# Editing a minibinder against a putative nickel-responsive regulator

The target was a bacterial putative nickel-responsive regulator.

Target sequence: MMSKVSRISISIEETLLEKFEKFLEDNNFPSRSEGIKYLIRSLLVEQEWAAGTNIAASLSIVYDHHKSGLMEKLVSIQHDFEQLVVCSQHVHLDHLNCMEVLVLKGDAAEVKELHTRLMSVKGLKHCSLMKGTTGENVG

Starting binder sequence: NESDDDSGNSPMARQRRRVAAREEAAKILLASLNDVLDALKSGMDDDSEEFQKKANRLLELAIDYHPILNQ

In silico complex, binder last:
């Protein structure tokens, strides 16, 4: 639990300060404090994923469901990682294309492996992993 | 004739390169974070030139890499 505020002083080189001010402007942060908090939380998410247990994520794929053998390959890969899958949603986008979204929870290395395996499947039109957090380690 | 998606310019080949670049950025950023954390654990004064250099490096990397790490 962090219930108190700590103060640290950092002297910032002028060129870095210009980069930081542009980052605040480009992302519409209302204050320097909010920009710094955003960057710290981003670091904590990466640290959580590097340390590696009990993370959350989502993964979406788009594919032509008529392509021979593709569905069977996708099912086989997902079965190999079934312990990660909290739920999935399958959507017929049109007569040709399906989207499937997997909600995942578990070990970060296994989620990255699942993502890598799916990216190797010929015939996918889209395969994207969104890293999340359970919230436990990012304050 | 459809070729393999490792041809260099397919959508999935571009996706794989983007993922690899993202992973490399994460490694570099986390190494810099660990330098700062190790300095704090060792009791390094936050006023020291060495600590300030590490802190400035981490901030610069966080700013530069946030787009690739967060989309």
């Amino acid at each position: 639990m962090m219930s108190k505020v700590s103060r640290i002083s950092i002297s910032i080189e002028e060129t870095l300060l210009e980069k930081f001010e542009k980052f605040l402007e480009d992302n519409n942060f209302p204050s320097r404090s909010e920009g710094i908090k955003y960057l710290i939380r981003s670091l904590l998410v990466e640290q959580e994923w590097a340390a590696g247990t009990n993370i959350a994520a989502s993964l979406s794929i788009v594919y032509d469901h008529h392509k021979s053998g593709l569905m069977e390959k996708l099912v086989s890969i997902q079965h190999d990682f079934e312990q990660l899958v909290v739920c999935s949603q399958h959507v017929h986008l049109d007569h040709l294309n399906c989207m499937e979204v997997l909600v995942l929870k578990g070990d970060a290395a296994e989620v990255k492996e699942l993502h890598t395996r799916l990216m190797s499947v010929k015939g996918l039109k889209h395969c994207s992993l969104m890293k999340g957090t359970t919230g436990e380690n990012v304050g | 004739n459809e070729s393999d998606d490792d041809s260099g310019n397919s959508p999935m080949a571009r996706q794989r390169r983007r993922v690899a670049a993202r992973e490399e950025a994460a490694k570099i950023l986390l190494a810099s974070l660990n330098d700062v954390l190790d300095a704090l654990k060792s009791g390094m004064d936050d006023d020291s030139e060495e600590f300030q250099k590490k802190a400035n490096r981490l901030l610069e990397l966080a700013i530069d890499y946030h787009p690739i790490l967060n989309q």

All structures and binding changes described here were predicted by computation, and none was confirmed by measurement.

## M12E and A62H

Under M12E and A62H, predicted affinity moved downward from the starting design, which remained the reference. The variant could not be placed reliably on the target. Binder Met12, in helix 1, had rested against target Met119, His126 and Cys127, and binder Ala62, in helix 2, against target Leu39. A charge at the first site or a bulky ring at the second could have disrupted these largely nonpolar contacts.

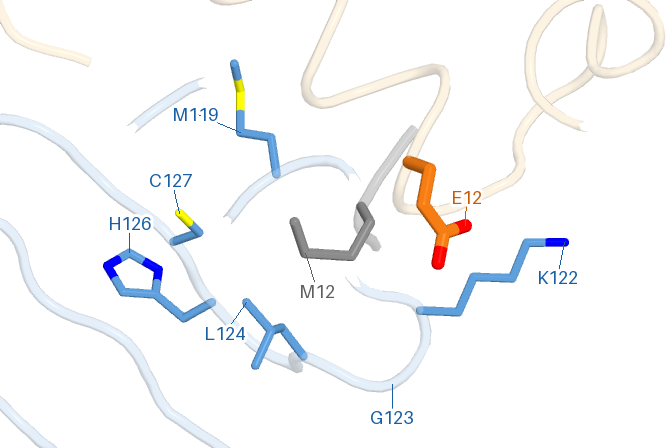
M12E near target Met119, His126 and Cys127, with the old side chain in gray, the new one in orange and target residues in blue. The close-ups each come from a single predicted structure, whose polar contacts are dashed; the discussion ignores those that don't recur across predictions.

## Q15E and E60K

With Q15E and E60K included, the binder was predicted to outbind the reference, and both edits were carried forward. Binder Gln15 had hydrogen-bonded to the backbone of target Cys127. Glu15 instead bonded to target His115 and the Leu129 backbone, while binder Arg18 gained hydrogen bonds to target Ser128 and Leu129. Binder Lys60 stayed against target Leu16 but gave up the salt bridge to target Lys19. The richer polar network may have outweighed that loss, though neither edit was tested alone.

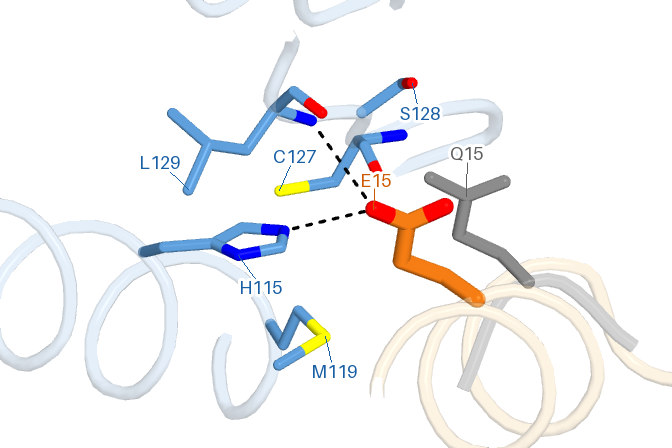
Q15E with target His115, Met119, Cys127, Ser128 and Leu129.

## S3D and L69K

With S3D and L69K, the modelled association seemed to deteriorate, and the pair was dropped. Binder Ser3, in the N-terminal loop, had shared a backbone hydrogen bond with target Ser120, whereas Asp3 only grazed target Lys122. Binder Lys69 lost leucine's contact with target Glu46 and formed no salt bridge in its place. The network around binder Glu15 also thinned, leaving several possible causes.

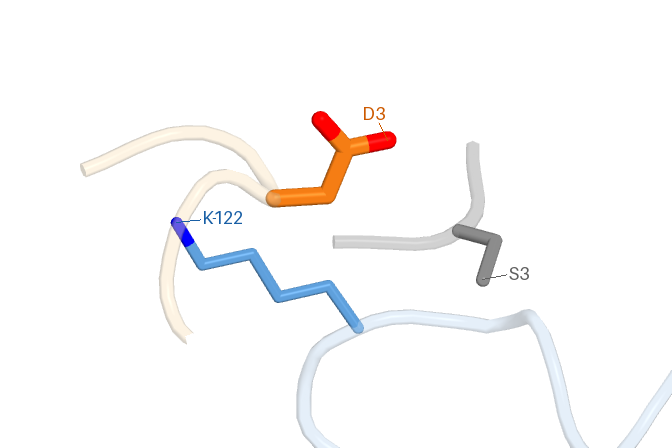
S3D near target Lys122, with the old binder laid onto the new pose.

## E15R

The binder with E15R was a weaker predicted hit than the reference, so Glu15 stayed. Arginine lost the hydrogen bonds to target His115 and Leu129 and only brushed target Met119, Lys125 and Cys127. Nearby, binder Met12 came away from target His126 and Cys127. A long, positive side chain probably fitted poorly beside this strand, which already carried a lysine.

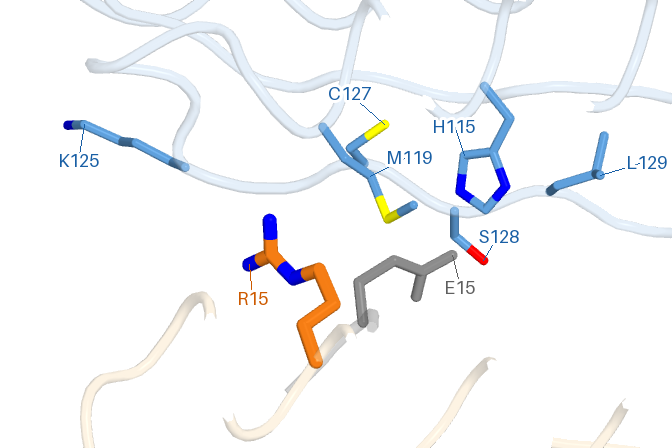
E15R with target His115, Met119, Lys125 and Cys127 through Leu129.

## N1S

Under N1S, predicted affinity did not move appreciably, and the reference stood. Neither asparagine nor serine at the binder's N-terminus held a lasting contact with the target, so the exchange presumably had little to affect.

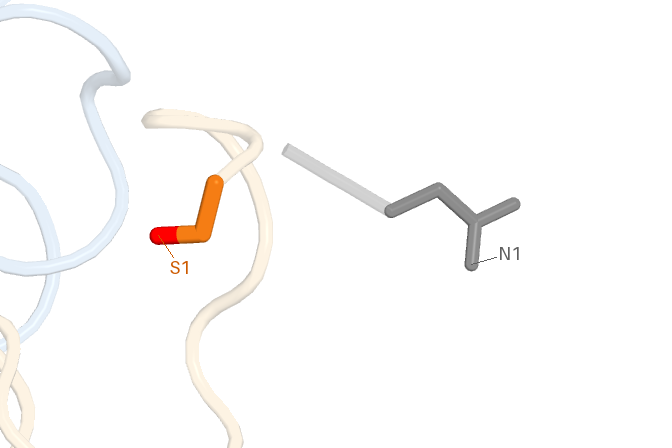
N1S, with the old binder laid onto the new pose and no target residue close enough to draw.

## R22K and L30P

With R22K and L30P included, the binder was predicted to track the reference closely, and neither was kept. Binder Lys22 left the like-charged target Lys131, which arginine had touched. Binder Pro30 preserved leucine's contacts with target Glu46 and Gln47 and added Ala50, while binder Arg16 lost its hold on target Met119. Gains and losses may have cancelled, although proline usually strains a helix.

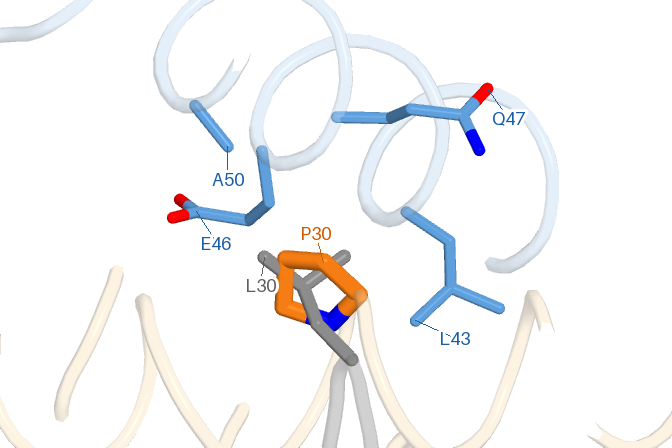
L30P with target Leu43, Glu46, Gln47 and Ala50.

## L37F

With L37F, the modelled association seemed to hold, and the reference was unchanged. Leucine and phenylalanine at this binder helix 1 position both only skimmed target Gln47. The larger ring apparently found no additional surface to cover.

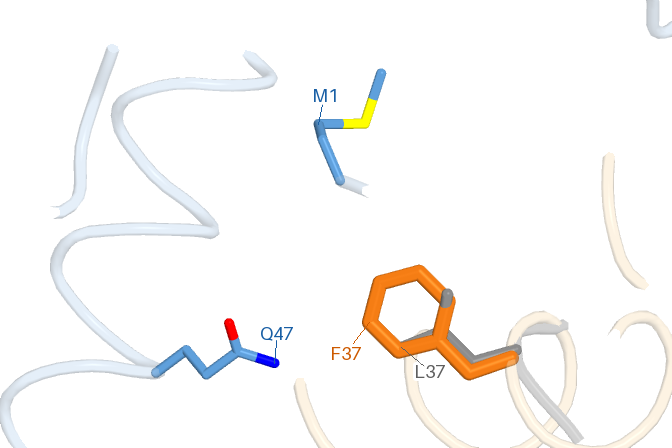
L37F near target Met1 and Gln47.

## E15Q and H66S

The variant with E15Q and H66S was a weaker predicted hit and was set aside. Binder Gln15 returned to the target Cys127 backbone, and the hydrogen bonds made by binder Glu15 and Arg18 disappeared. Binder His66 had lain against target Phe23 and Tyr38, which the short serine scarcely reached. Either the lost polar network or the loosened aromatic contact could have been responsible.

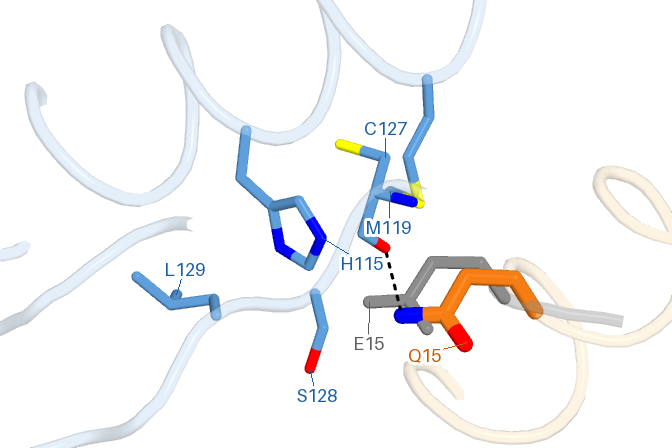
E15Q with target His115, Met119, Cys127, Ser128 and Leu129.

## E2Y

Under E2Y, predicted affinity stayed about level, and the edit was not adopted. Binder Glu2 had formed a salt bridge with target Lys73, while tyrosine found no stable partner. An ion pair on a probably mobile tail seemed to be worth little.

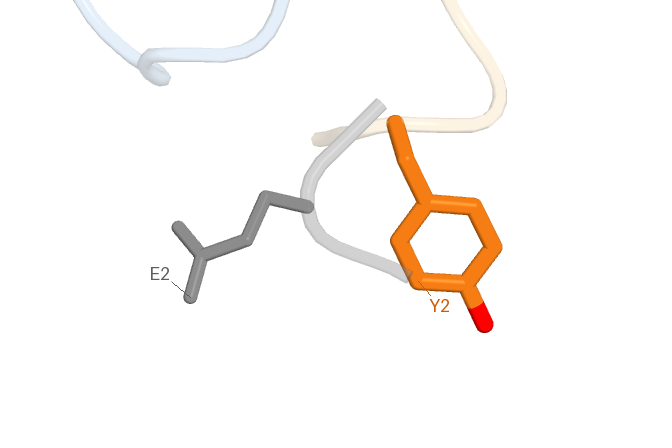
E2Y, with the old binder laid onto the new pose and no target residue within drawing range.

## V19A

Carrying V19A, the binder was expected to keep pace with the reference, which was retained. Binder Val19 had only grazed target His115, and alanine was similarly marginal against His115 and Met119. Binder Glu15 and Arg18 lost some hydrogen bonds without evident cost, suggesting that those bonds were not individually decisive.

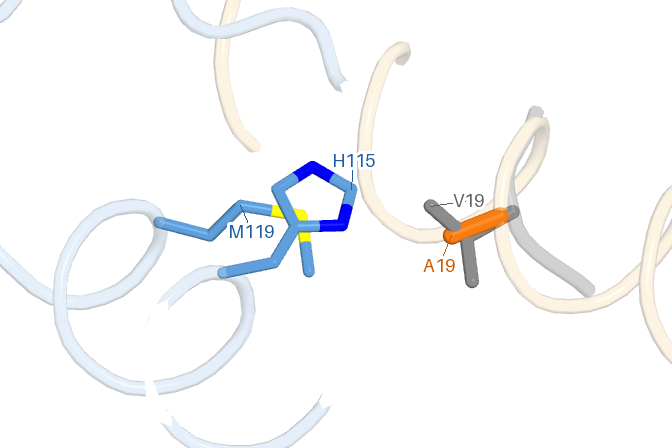
V19A beside target His115 and Met119.

## R16K and R22L

With R16K and R22L, the modelled association seemed to hold, and the reference stood. Binder Lys16 lost arginine's hydrogen bond to the target Met119 backbone, and binder Leu22 withdrew from target Lys131. Either both arginines contributed little, or relief of the repulsion from target Lys131 offset the lost bond.

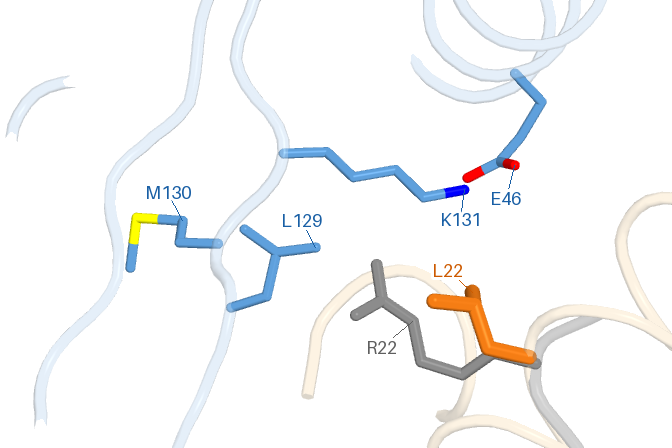
R22L near target Glu46, Leu129, Met130 and Lys131.

## L33W

The binder with L33W was a stronger predicted hit and became the reference. Binder Leu33, in helix 1, had hardly reached target Leu43 and Gln47. Tryptophan settled against Leu43 and hydrogen-bonded to Gln47. Its broad ring and NH donor plausibly suited a helix face with nonpolar and polar side chains next to each other. As the only edit, it could be credited with the gain.

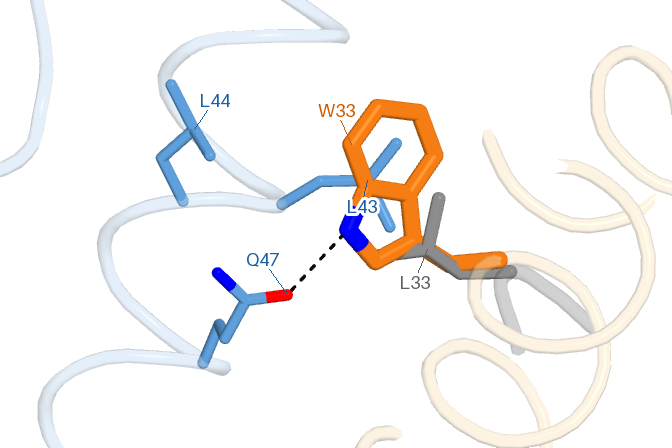
L33W with target Leu43, Leu44 and Gln47.

## P67L and L69A

Under P67L and L69A, predicted affinity moved upward, and both edits were carried forward. Binder Leu67 just brushed target Lys19, where proline had made no lasting contact, and binder Ala69 gave up the contact with target Glu46. Elsewhere, binder Tyr65 gained a hydrogen bond to target Glu46 and binder Leu30 reached target Leu43, although binder Glu15 lost target His115. The edited residues' own contacts did not explain the gain. Removing proline may have let helix 2 seat better, but neither edit was isolated.

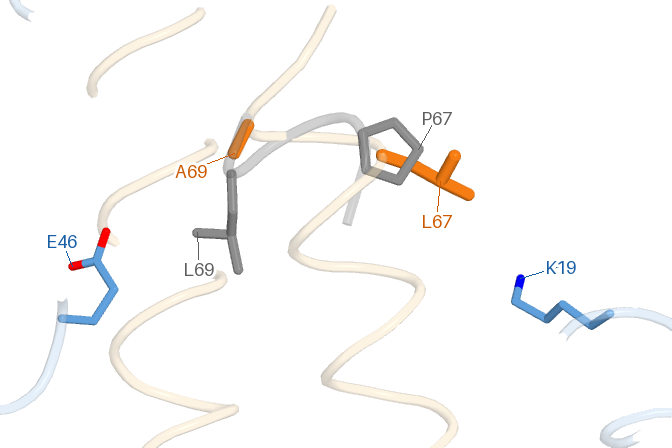
P67L and L69A with target Lys19 and Glu46.

## R22H and N56Y

With R22H and N56Y included, the binder was predicted to underperform the reference by a wide margin, and both were discarded. Binder Arg22 had by now formed a salt bridge with target Glu46, which histidine lost. Binder Asn56 had hydrogen-bonded to the backbone of target Ser11 and Glu13, whereas tyrosine merely leaned on target Glu13 and Leu16. Earlier replacements of binder Arg22 had been tolerated, which cast suspicion on N56Y, but they predated that salt bridge.

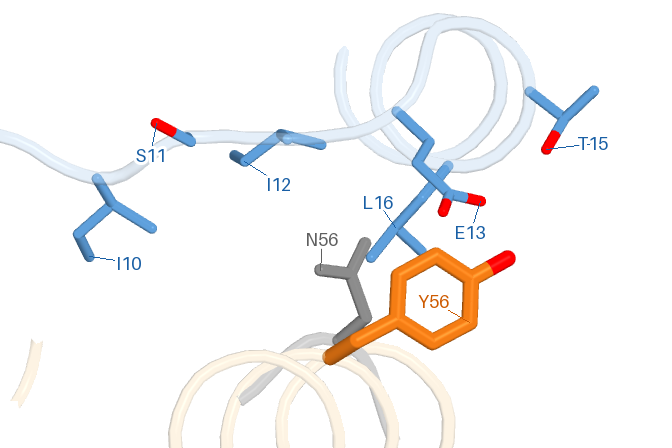
N56Y with target Ile10 through Glu13, Thr15 and Leu16.

## E15R and E23W

With E15R and E23W, the modelled association seemed to deteriorate, and the pair was dropped. Binder Arg15 again made only glancing contacts along the target strand. Binder Trp23 lay against target Trp49, Lys112 and Lys131 but sacrificed glutamate's salt bridges to those lysines. Since E15R had already been unfavorable alone, the cost of E23W remained uncertain.

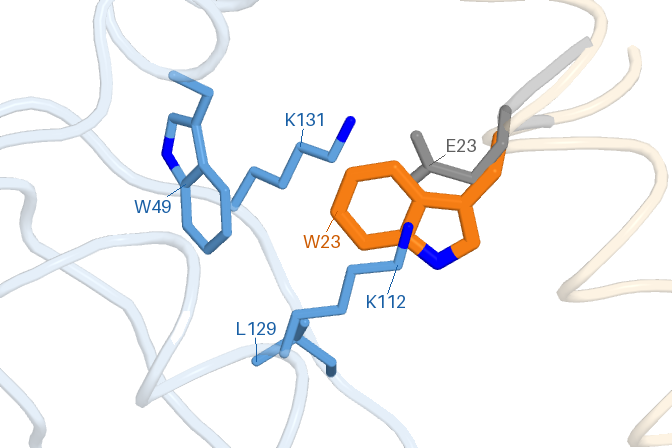
E23W with target Trp49, Lys112, Leu129 and Lys131.

## M12L and D64N

The variant with M12L and D64N was a comparable predicted hit, so the reference stayed. Binder Leu12 kept target Met119 and Leu124 but no longer reached His126 and Cys127. Binder Asn64 lost the salt bridge to target Lys19, while binder Glu15 regained target His115. A nonpolar side chain seemed adequate at position 12, and the bridge appeared dispensable in this combination.

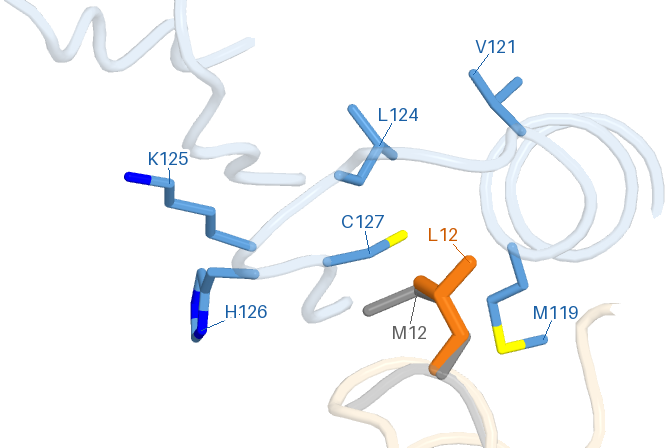
M12L with target Met119, Val121 and Leu124 through Cys127.

## L30Y and Q52H

Under L30Y and Q52H, predicted affinity moved sharply downward, and neither was kept. Binder Tyr30 retained target Gln47 but lost Leu43 and Glu46. Binder His52 kept glutamine's hydrogen bond to the target Ser11 backbone but not the one to Ser9. Binder Leu40, Asp46 and Phe51 also lost contacts with target Ile8 and Ser9. Release of this N-terminal stretch may have driven the drop, though either edit could have caused it.

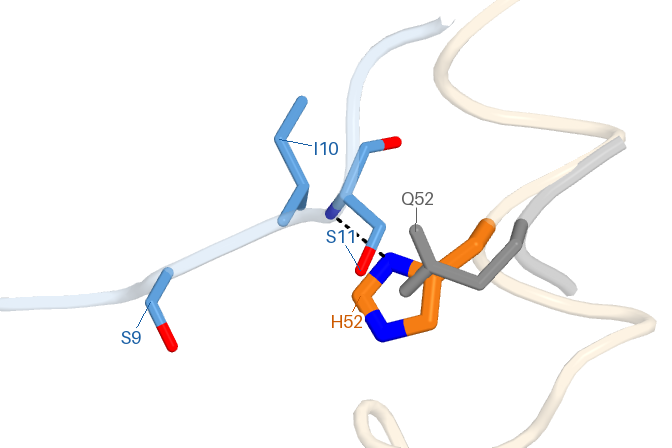
Q52H beside target Ser9, Ile10 and Ser11.

## E23M and A62D

With E23M and A62D included, the binder was predicted to fall far short of the reference, and both were rejected. No dependable bound arrangement emerged. Binder Met23 could not supply glutamate's salt bridges to target Lys112 and Lys131, and binder Asp62 put a charge where alanine had met target Leu39. Both replacements of Ala62 thus coincided with an unreliable complex, suggesting a tight nonpolar site, although each came with another edit.

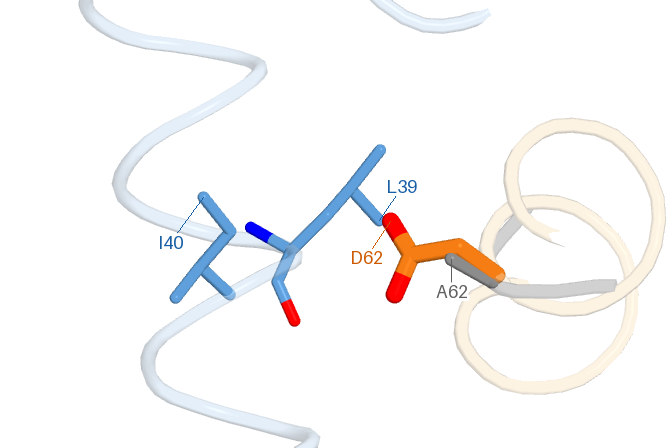
A62D near target Leu39 and Ile40, with the variant laid onto the earlier design's pose.

## The final design

The best design combined Q15E, E60K, L33W, P67L and L69A. It was predicted to bind far better than the start, with a confidently modelled interface.

Final sequence: NESDDDSGNSPMARERRRVAAREEAAKILLASWNDVLDALKSGMDDDSEEFQKKANRLLKLAIDYHLIANQ

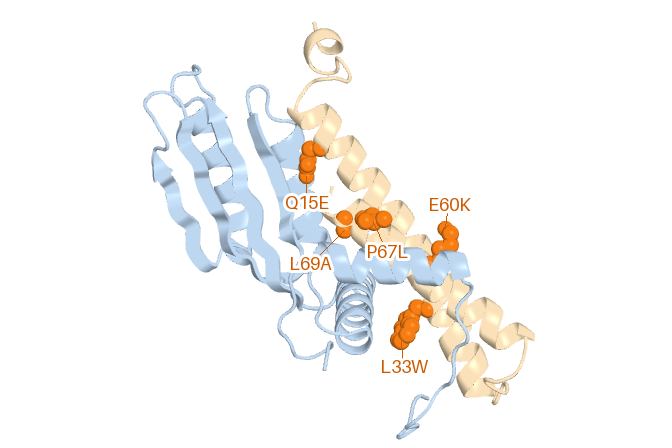
The final complex, with the target in pale blue, the binder in pale orange and side chains that differ from the start as orange spheres.

## What the predictions favored for this target

On binder helix 1, the predictions favored methionine or leucine at position 12, against target Met119 and Leu124. Position 15 did best with glutamate, although its hydrogen bonds came and went, and arginine there was unfavorable. Binder Glu23 complemented target Lys112 and Lys131, while Leu29, Leu30 and Trp33 covered target Leu43. The clearest single gain came from that tryptophan, which also hydrogen-bonded to target Gln47.

On binder helix 2, the favored designs kept amides at Gln52 and Asn56 to bond with the backbone of target Ser9, Ser11 and Glu13. They placed nonpolar Leu59 and Ile63 against target Phe20, a small Ala62 against target Leu39, and His66 against target Phe23 and Tyr38. Leucine at binder position 67 and alanine at 69 were favored together.

The predictions argued against rings at binder positions 52 and 56, charge at 12, and charge or bulk at 62, though all of this evidence came from paired edits. Substitutions at binder positions 1, 2, 19 and 37 made little predicted difference.